# Designing a minibinder for a putative pre-16S rRNA nuclease

The target was a putative pre-16S rRNA nuclease from Planctomycetota.

Target sequence: MRYLAIDLGGKRTGLAVGDDESGIVSPLTVVEAKRDALRIEAIVKQIAREGAEALVVGWPVNMDGRAGPAAKAAEAFADQLGRATNLPVHLHDERQSSAEADQQMAQSGLTHGQKKARRDALAAATILRGFFESRAAGDGK

Starting binder sequence: SYFYYRHKIMSRAEVQAMIDAFRAQGLDEFADIVQRDYDEYADDDGNIMVGEILDADSAYEDAVIAFIESQ

In silico complex, binder last:
Amino acid sequence: MRYLAIDLGGKRTGLAVGDDESGIVSPLTVVEAKRDALRIEAIVKQIAREGAEALVVGWPVNMDGRAGPAAKAAEAFADQLGRATNLPVHLHDERQSSAEADQQMAQSGLTHGQKKARRDALAAATILRGFFESRAAGDGK
Amino acid sequence: SYFYYRHKIMSRAEVQAMIDAFRAQGLDEFADIVQRDYDEYADDDGNIMVGEILDADSAYEDAVIAFIESQ
């Protein structure tokens, strides 16, 4: 099944794509929008372009497990996105993602804007990789 | 790691303290990046998510994270 992962930020939203059969995850792009309606419209275009069949939204709960403002925004956004797309939407607990401090790419020659876009898309890829890893654990909880 | 810090909220005062610290260290290029991103991405209350001032430059990102951890 092909997934699109979403890292909901302030004005920028990182996207990644992957397939749970191969386990391959790729950073995709960044969407910039000031309002949720415009953000969802842009994501819908990416869903269609990429052939995504399900969605993963990062869920940035605090380390103590409590949902702060960012986690609550992700919850509300995931609900809104599910209604708009009629696709399965998973909230992924970001504490379940491995922190990969060495995911910084030594890609000299990038502009500031390209480095920002790359960073945002990499965050979405980290979310999707963590989601695939958590499902692969065969959790019978 | 940048991943765990990207959702941290910084106030106008905290951003100014970061800019001032970078300028005091002679890191004017980093201070200019922070100021530019703050001016573009801060919300109406003057707050910004740290993820909106980070990028994929390891020296800059390390400096930002080091400031945050020193607070």
């Amino acid at each position: 099944m092909r997934y699109l992962a979403i890292d909901l930020g302030g004005k920028r939203t990182g996207l990644a794509v992957g397939d749970d059969e191969s386990g391959i995850v790729s950073p995709l792009t960044v969407v910039e929008a000031k309002r949720d309606a415009l953000r969802i419209e842009a994501i819908v275009k990416q869903i269609a372009r990429e052939g995504a069949e399900a969605l993963v939204v990062g869920w940035p709960v605090n380390m103590d497990g409590r949902a702060g403002p960012a986690a609550k925004a992700a919850e509300a956004f995931a609900d809104q996105l599910g209604r708009a797309t009629n696709l399965p939407v998973h909230l992924h607990d970001e504490r379940q993602s491995s922190a990969e401090a060495d995911q910084q790419m030594a890609q000299s020659g990038l502009t500031h804007g390209q480095k920002k876009a790359r960073r945002d898309a990499l965050a979405a890829a980290t979310i999707l990789r963590g989601f695939f890893e958590s499902r692969a654990a065969g959790d019978g909880k | 790691s940048y991943f765990y810090y990207r959702h941290k909220i910084m106030s106008r005062a905290e951003v100014q303290a970061m800019i001032d610290a970078f300028r005091a260290q002679g890191l004017d290029e980093f201070a200019d990046i922070v100021q530019r991103d703050y001016d573009e991405y801060a919300d109406d209350d003057g707050n910004i998510m740290v993820g909106e001032i980070l990028d994929a430059d390891s020296a800059y990102e390390d400096a930002v994270i080091a400031f945050i951890e020193s607070q």

All structures and binding effects described here were computed, not measured.

## The binder's loops and Arg6

The first variant changed binder Ala42 to Trp, and predicted binding was greatly diminished. Ala42 lay in a loop, its backbone hydrogen-bonded to target Lys11. The variant could not be placed reliably on the target, perhaps because the bulky indole disturbed that loop. The starting sequence remained the working design, the best so far and the basis for further swaps.

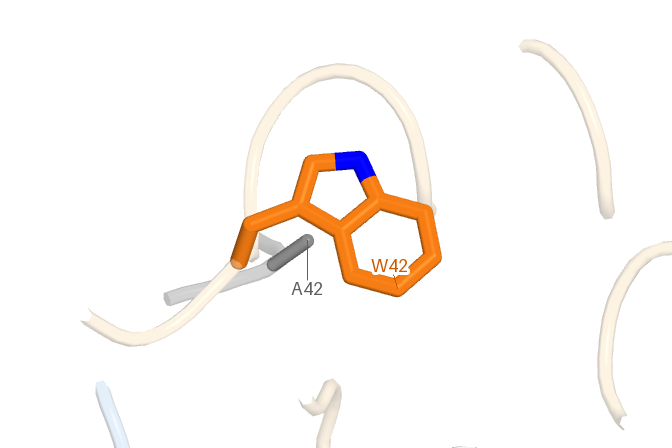
Ala42 to Trp is laid onto the earlier pose, with the old side chain gray and the new one orange; target residues, otherwise blue, are too distant to appear. Each close-up shows one of several predicted models, with close polar atoms joined by dashes; a bond that most other predictions lack is treated as absent in the text.

Owing to the swaps Arg6 to Leu, Tyr41 to Phe, Asp55 to Leu and Ala56 to Gly, the modelled complex weakened sharply. Binder Arg6 had formed salt bridges with target Asp7 and Glu94. Binder Tyr41 and Asp55 had hydrogen-bonded to target Glu32 and His112, respectively, and binder Ala56 had paired backbones with target Lys115. No dependable pose emerged. Removing so many polar groups plausibly did the harm, though no single swap could be blamed.

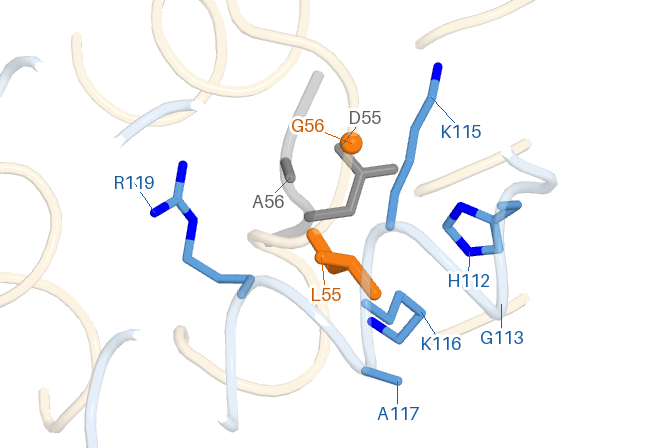
Asp55 to Leu and Ala56 to Gly are laid onto the earlier pose beside target His112, Lys115 and Lys116.

After Arg6 to Asn and Met49 to Asn, the predicted affinity was lower, and the pair was dropped. Asparagine is short and neutral, so it could not reproduce arginine's salt bridges from the binder's first helix. Binder Met49, in a loop, had rested against target Gly9. With the binding arrangement uncertain, this variant alone could not separate the two effects.

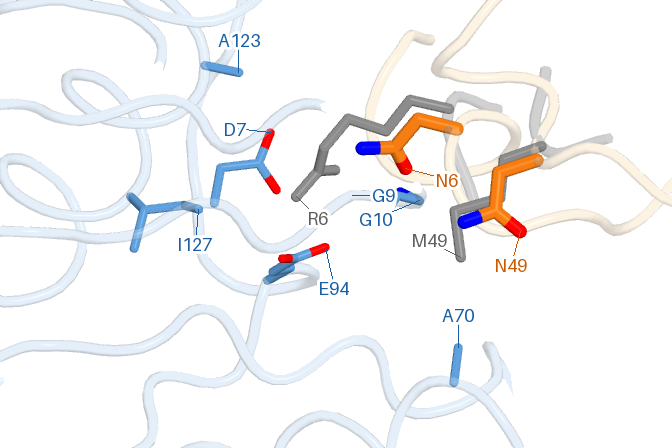
Arg6 to Asn and Met49 to Asn appear with target Asp7, Gly9, Gly10 and Glu94.

The set Arg36 to Thr and Ile53 to Glu fell far below the working design in predicted binding and gave no trustworthy pose. Binder Arg36, in the third helix, had only grazed target His112, as the binder's loop residue Ile53 had target Lys116. Such faint contacts did not explain the loss. Both swaps made an acidic binder more negative, which might have unsettled its own structure.

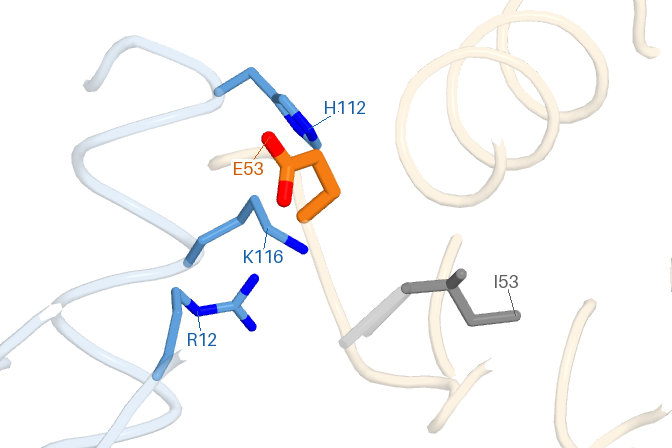
Ile53 to Glu is laid onto the earlier pose near target Arg12, His112 and Lys116.

Predicted affinity after Arg6 to Asn alone was reduced, and the binder's placement was again uncertain. This swap therefore did harm without any change at binder position 49. The likely reason was that target Asp7 and Glu94 favored a long, positively charged side chain able to reach both. Arginine was retained.

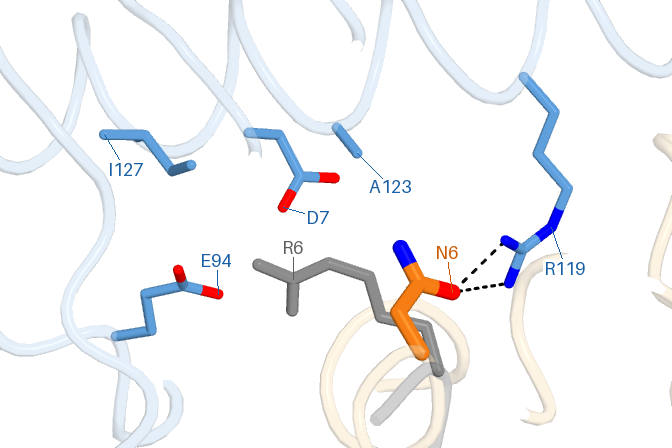
Arg6 to Asn is shown with target Asp7, Glu94 and Arg119.

## The loop beside target Arg12 and Lys116

Changing Leu54 to Phe left the binder's predicted hold neither appreciably tighter nor looser. Binder Leu54 had hydrogen-bonded to target Lys116 through its backbone, whereas phenylalanine merely brushed that lysine. A backbone bond from binder Glu52 to target Arg12 also disappeared. These bonds seemed dispensable, but the ring brought no advantage, so leucine stayed.

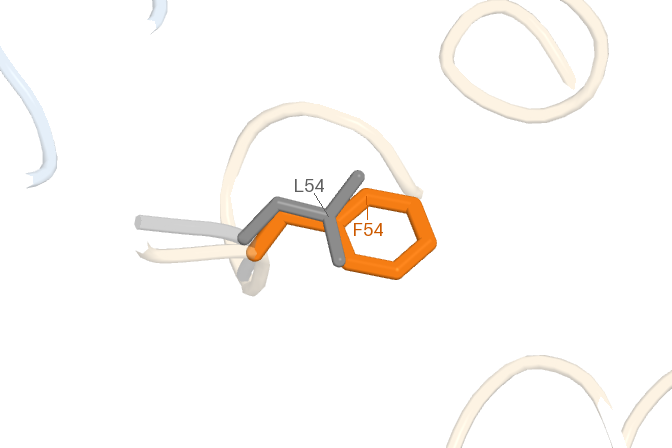
Leu54 to Phe is shown with no target residue near enough to draw.

Next, Glu52 to Arg was examined, and predicted binding was essentially unaffected. Binder Glu52 had hydrogen-bonded to the backbone of target Gly10, Lys11 and Arg12, a natural role for a carboxylate. Arginine kept only the bond to Gly10. The binder also shifted, its Phe3 leaving target Glu94, Ser97 and Thr126 for Ser98, Asp102 and Met105. The new packing may have offset the lost bonds, but the swap was not adopted.

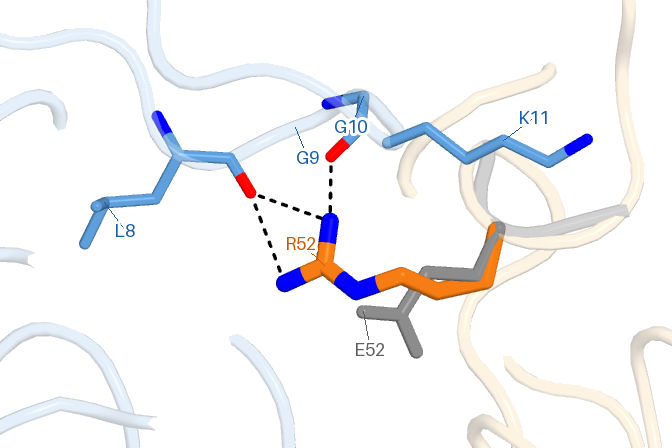
Glu52 to Arg is shown beside target Leu8, Gly9, Gly10 and Lys11, with the old binder laid onto the new pose.

## The binder's first and third helices

Owing to Phe3 to Ile and Glu40 to Asp, the complex was predicted to weaken, and its geometry became uncertain. Binder Phe3 had nestled in a pocket formed by target Glu94, Ser97, Ala123, Thr126 and Ile127, which the smaller, branched isoleucine probably filled less well. However, binder Glu40 had bonded through its backbone to target Lys11 and lain near the like charge of target Glu32, so shortening it could also have mattered.

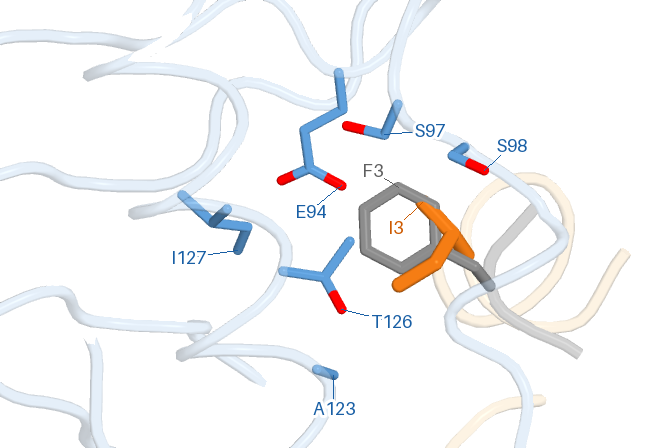
Phe3 to Ile appears among target Glu94, Ser97, Ala123, Thr126 and Ile127.

After Ser1 to Trp and Arg6 to Trp, the expected affinity was much lower, with no settled binding mode. The binder's terminal Ser1 had scarcely reached target Ala99 and Glu100, so it had little to lose. Replacing the salt-bridging arginine with a large neutral ring was the likelier cause, although added bulk at the terminus may have contributed.

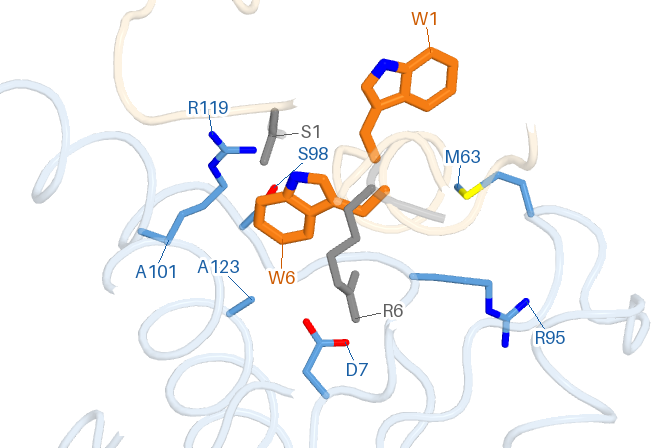
Ser1 to Trp and Arg6 to Trp are shown with target Asp7, Met63, Ser98 and Arg119.

The set Tyr4 to Ile, Asp37 to Trp, Tyr41 to Glu and Asp57 to Trp underperformed the working design in predicted binding. Binder Asp37 and Asp57 had formed salt bridges with target Lys116 and Lys115, respectively, and binder Tyr4 had bonded to the backbone of target Ser97. Binder Tyr41 had lain against target Lys11 and Arg12. The new contacts could not be established, but lost charge pairs and a carboxylate introduced near target Glu32 were plausible costs.

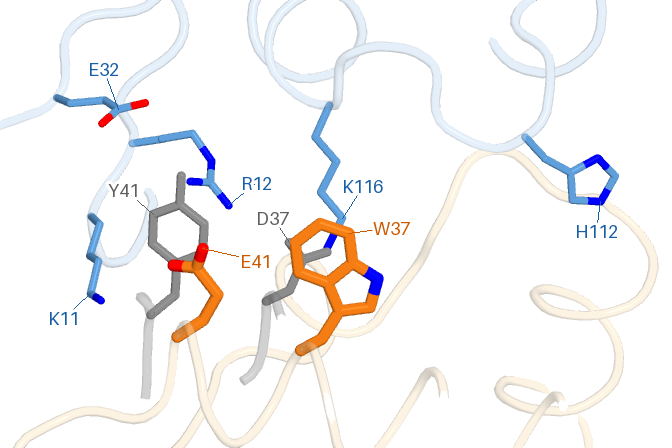
Tyr41 to Glu and Asp37 to Trp appear with target Lys11, Arg12, Glu32, His112 and Lys116.

Computed affinity after Tyr2 to Thr, Phe3 to Thr, Asp37 to Tyr and Leu54 to Glu was severely reduced, and no reliable pose remained. Binder Tyr2 had covered target Arg119 and Ala123, next to the pocket holding binder Phe3. Threonines were probably too small to replace those rings. The set also removed the acid paired with target Lys116 and added charge to an already acidic loop.

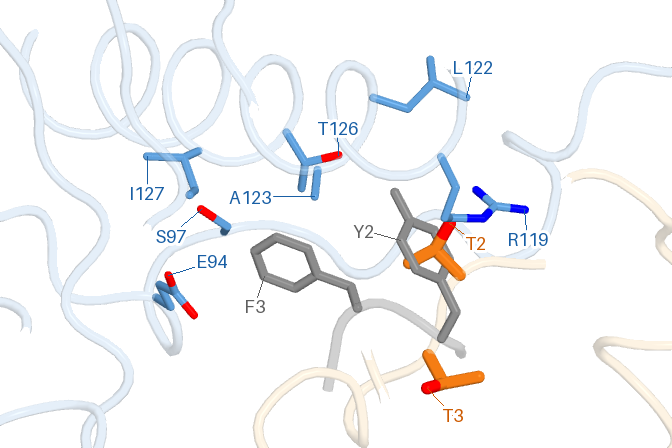
Phe3 to Thr and Tyr2 to Thr are laid onto the earlier pose by target Glu94, Arg119, Ala123 and Ile127.

Changing Tyr4 to Phe and Ile33 to Phe made the predicted hold much tighter, and this variant became the working design. Without its hydroxyl, binder residue 4 lost the bond to target Ser97 but still leaned on target Ala99. Binder Ile33 had hardly reached target His112, whereas phenylalanine packed against it, as binder Tyr60 now did too.

Binder Tyr41 gained a hydrogen bond to target Arg12 and packing against target Glu32, while the backbones of binder Gly51 and Glu52 released that arginine. Aromatic packing around the flat histidine ring was an attractive explanation, but neither swap was tested alone.

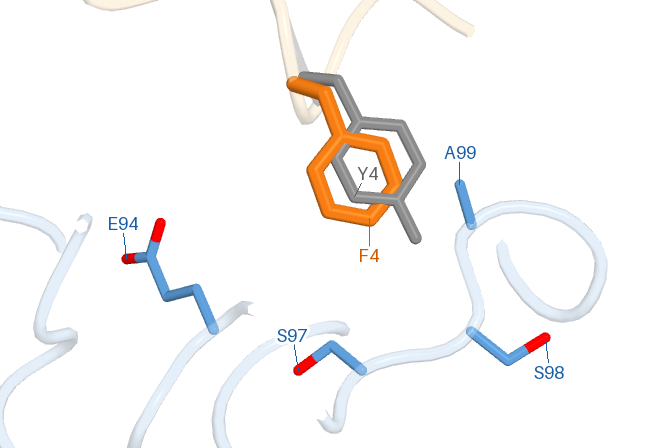
Tyr4 to Phe is shown beside target Glu94, Ser97, Ser98 and Ala99.

## The helical pocket and target His112

Here Phe3 to Trp was examined, and predicted binding was diminished. The indole touched the same pocket residues as phenylalanine had. Elsewhere, binder Tyr2 lost a hydrogen bond to target Arg119 and binder Arg6 lost its packing against target Asp7, although binder Ser58 gained contact with target Gln104. In this setting, the larger ring apparently disturbed its neighbors without finding new partners, and it was not kept.

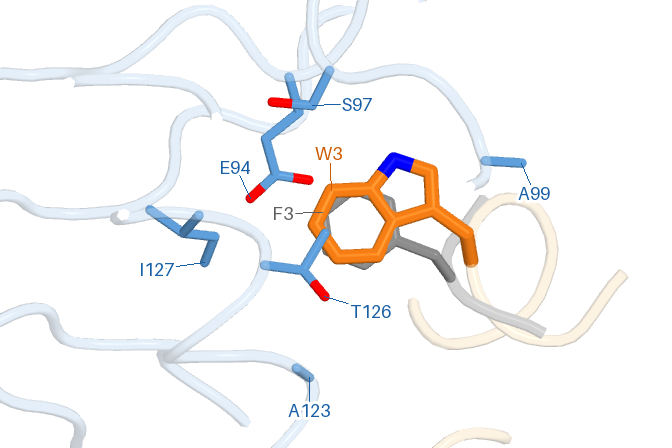
Phe3 to Trp appears among target Glu94, Ser97, Ala123, Thr126 and Ile127.

Owing to Met49 to Asn and Tyr60 to Phe, the modelled complex weakened greatly, and the working design stood. One swap shortened the loop side chain resting on target Gly9, and the other removed a hydroxyl from the fourth-helix ring against target His112. No credible pose was obtained, and the former contacts did not account for so large a loss.

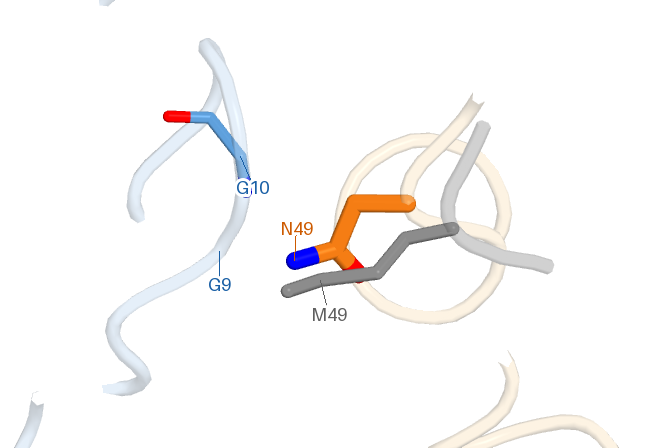
Met49 to Asn is laid onto the earlier pose next to target Gly9 and Gly10.

After Phe3 to Trp, Met49 to Asn, Ala56 to Gly and Phe67 to Trp, the predicted affinity was higher, and all four entered the working design. This time binder Trp3 hydrogen-bonded to the backbone of target Glu94, as an indole can and a phenyl ring cannot, and extended its packing to target Ser98 and Ala101. Binder Ser1 and the backbones of binder Tyr2 and Trp3 bonded to target Asp102.

Binder residue 56 exchanged its backbone partner, target Lys115, for target Met105. Binder Asn49 only skimmed target Gly9 and Gly10, and binder residue 67 made no lasting contact before or after. Because tryptophan alone at position 3 had been unfavorable, the gain seemed to depend on its companions, perhaps through a more flexible glycine-containing loop.

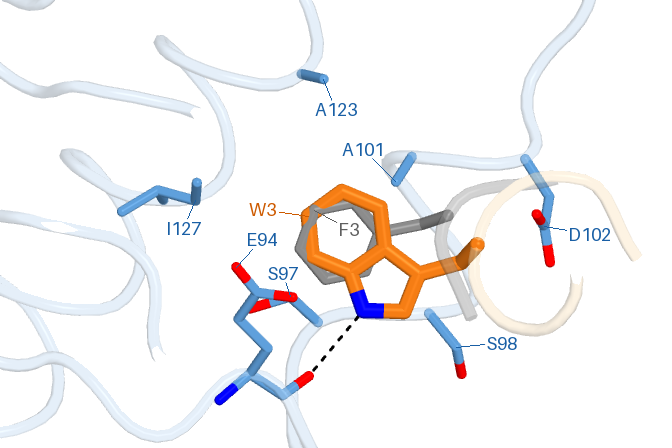
Phe3 to Trp is shown with target Glu94, Ser98, Ala101, Asp102 and Ile127.

The single swap Tyr60 to Phe outperformed the working design in predicted binding and was carried forward. The ring still lay against target His112, so that packing needed no hydroxyl. Binder His7 gained a hydrogen bond to target Glu94, and binder Gly51 and Glu52 regained their backbone bonds to target Arg12. Binder Tyr41 lost its bond to that arginine, and some packing at target Gly10 and Gln104 disappeared.

The benefit may have come from this resettling. The binder now held both Asn49 and Phe60, a pair that had fared badly before, suggesting that their effects depended on the surrounding sequence.

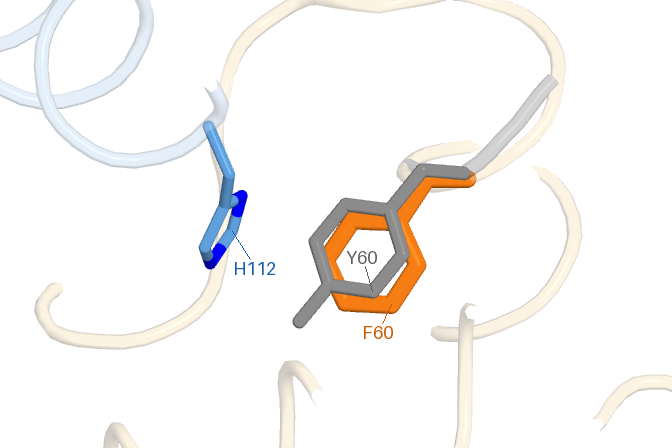
Tyr60 to Phe is shown against target His112.

## The polar contacts around the interface

Predicted affinity after Tyr41 to Arg, Glu52 to Leu, Asp55 to Ala and Ser58 to Asn was greatly reduced, leaving the pose unresolved. Binder Glu52 had by now formed a salt bridge with target Arg12, and binder Asp55 had sat against target His112, Lys115 and Lys116. Binder Ser58 had only a glancing contact with target Gln104. Removing both acids while putting arginine near target Lys11 and Arg12 probably suited this basic surface poorly.

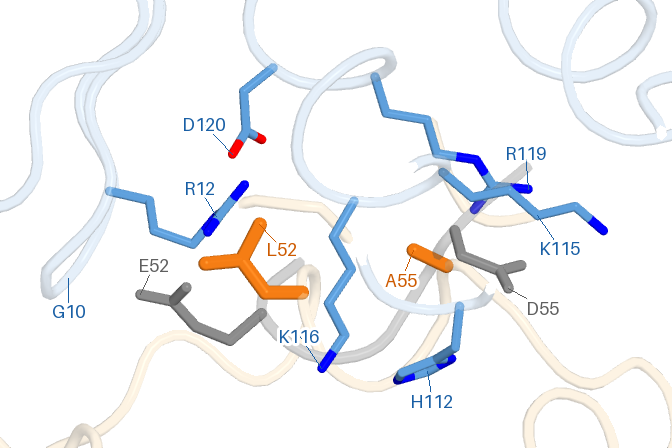
Glu52 to Leu and Asp55 to Ala appear with target Gly10, Arg12, His112, Lys115 and Lys116.

Changing Tyr2 to Asp, Phe4 to Tyr, Phe33 to Asn and Asp55 to Tyr made the predicted hold far looser. The binder lost the rings that had covered target Ala101, Arg119 and Ala123 from position 2 and target His112 from position 33. A hydroxyl returned to binder position 4, now beside the nonpolar target Met63, and a bulky ring replaced the acid at position 55. Any of these could have hurt, and no firm pose was available to distinguish them.

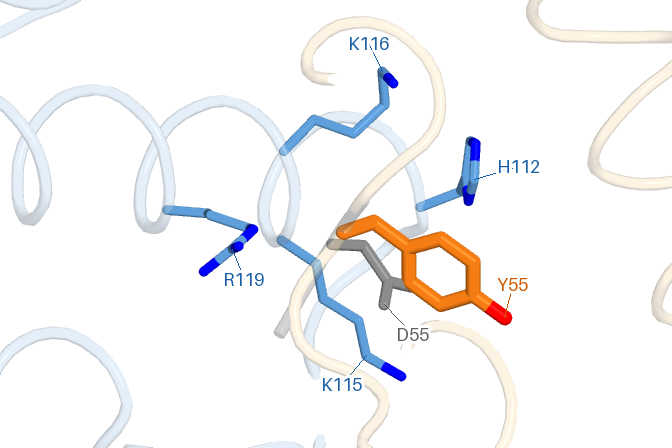
Asp55 to Tyr is shown with target His112, Lys115, Lys116 and Arg119.

When His7 to Phe, Asp37 to His, Leu54 to Trp and Ser58 to Asn were examined, predicted binding was sharply diminished and the placement became doubtful. Binder His7 had rested on target Pro60 and Ala70 while hydrogen-bonding to target Glu94, a bond that a phenyl ring could not make. Histidine at binder position 37 could not preserve the salt bridge to target Lys116. These losses seemed the likelier causes, since binder Leu54 and Ser58 had made little contact.

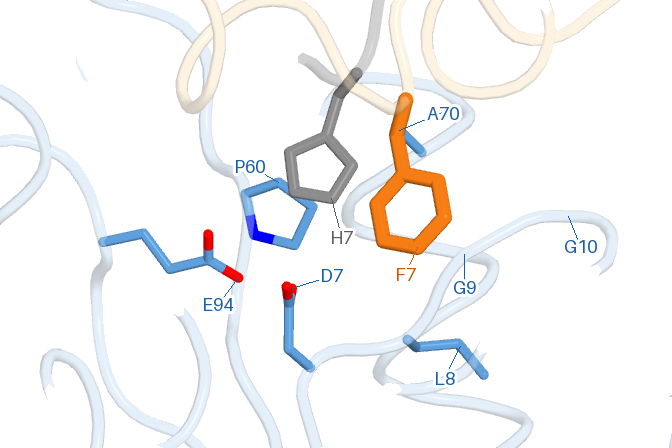
His7 to Phe appears with target Asp7, Pro60, Ala70 and Glu94.

## The interface as a whole

The best design carried Phe3 to Trp, Tyr4 to Phe, Ile33 to Phe, Met49 to Asn, Ala56 to Gly, Tyr60 to Phe and Phe67 to Trp. Its interface was modelled with confidence, and its predicted binding was far better than at the start.

Final binder sequence: SYWFYRHKIMSRAEVQAMIDAFRAQGLDEFADFVQRDYDEYADDDGNINVGEILDGDSAFEDAVIAWIESQ

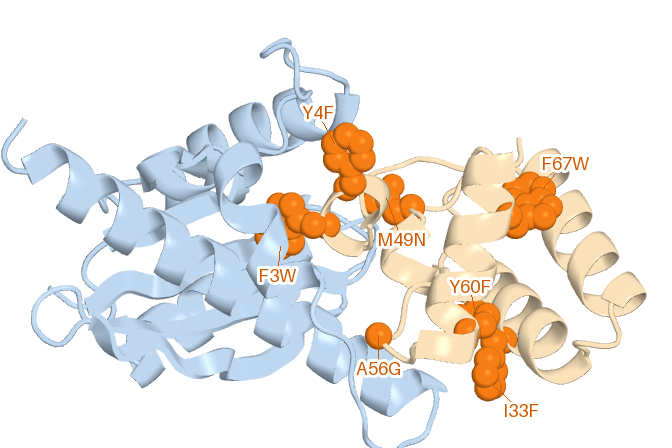
The whole final complex shows the target in pale blue and the binder in pale orange, with side chains that differ from the start as orange spheres.

The predictions favored aromatic packing in two regions. In the binder's first helix, Tyr2 covered target Arg119 and Ala123, Phe4 met target Met63, and a large ring at position 3 filled the pocket between target Glu94 and Ile127. Tryptophan was preferred there only alongside other swaps. At target His112, the favored arrangement had phenylalanines at binder positions 33 and 60.

Around these rings, the predictions favored complementary polar groups: binder Arg6 for target Asp7 and Glu94, binder His7 and Tyr41 as hydrogen-bonding rings, and acids at binder positions 37, 55 and 57 facing target His112, Lys115 and Lys116. Only Arg6 among these was tested alone. Binder positions 52 and 54 each tolerated a single swap without gain. The predictions argued against neutralizing binder Arg6, placing tryptophan at position 42, and combining swaps that shrank the aromatic anchors or stripped acids from opposite the target's basic surface.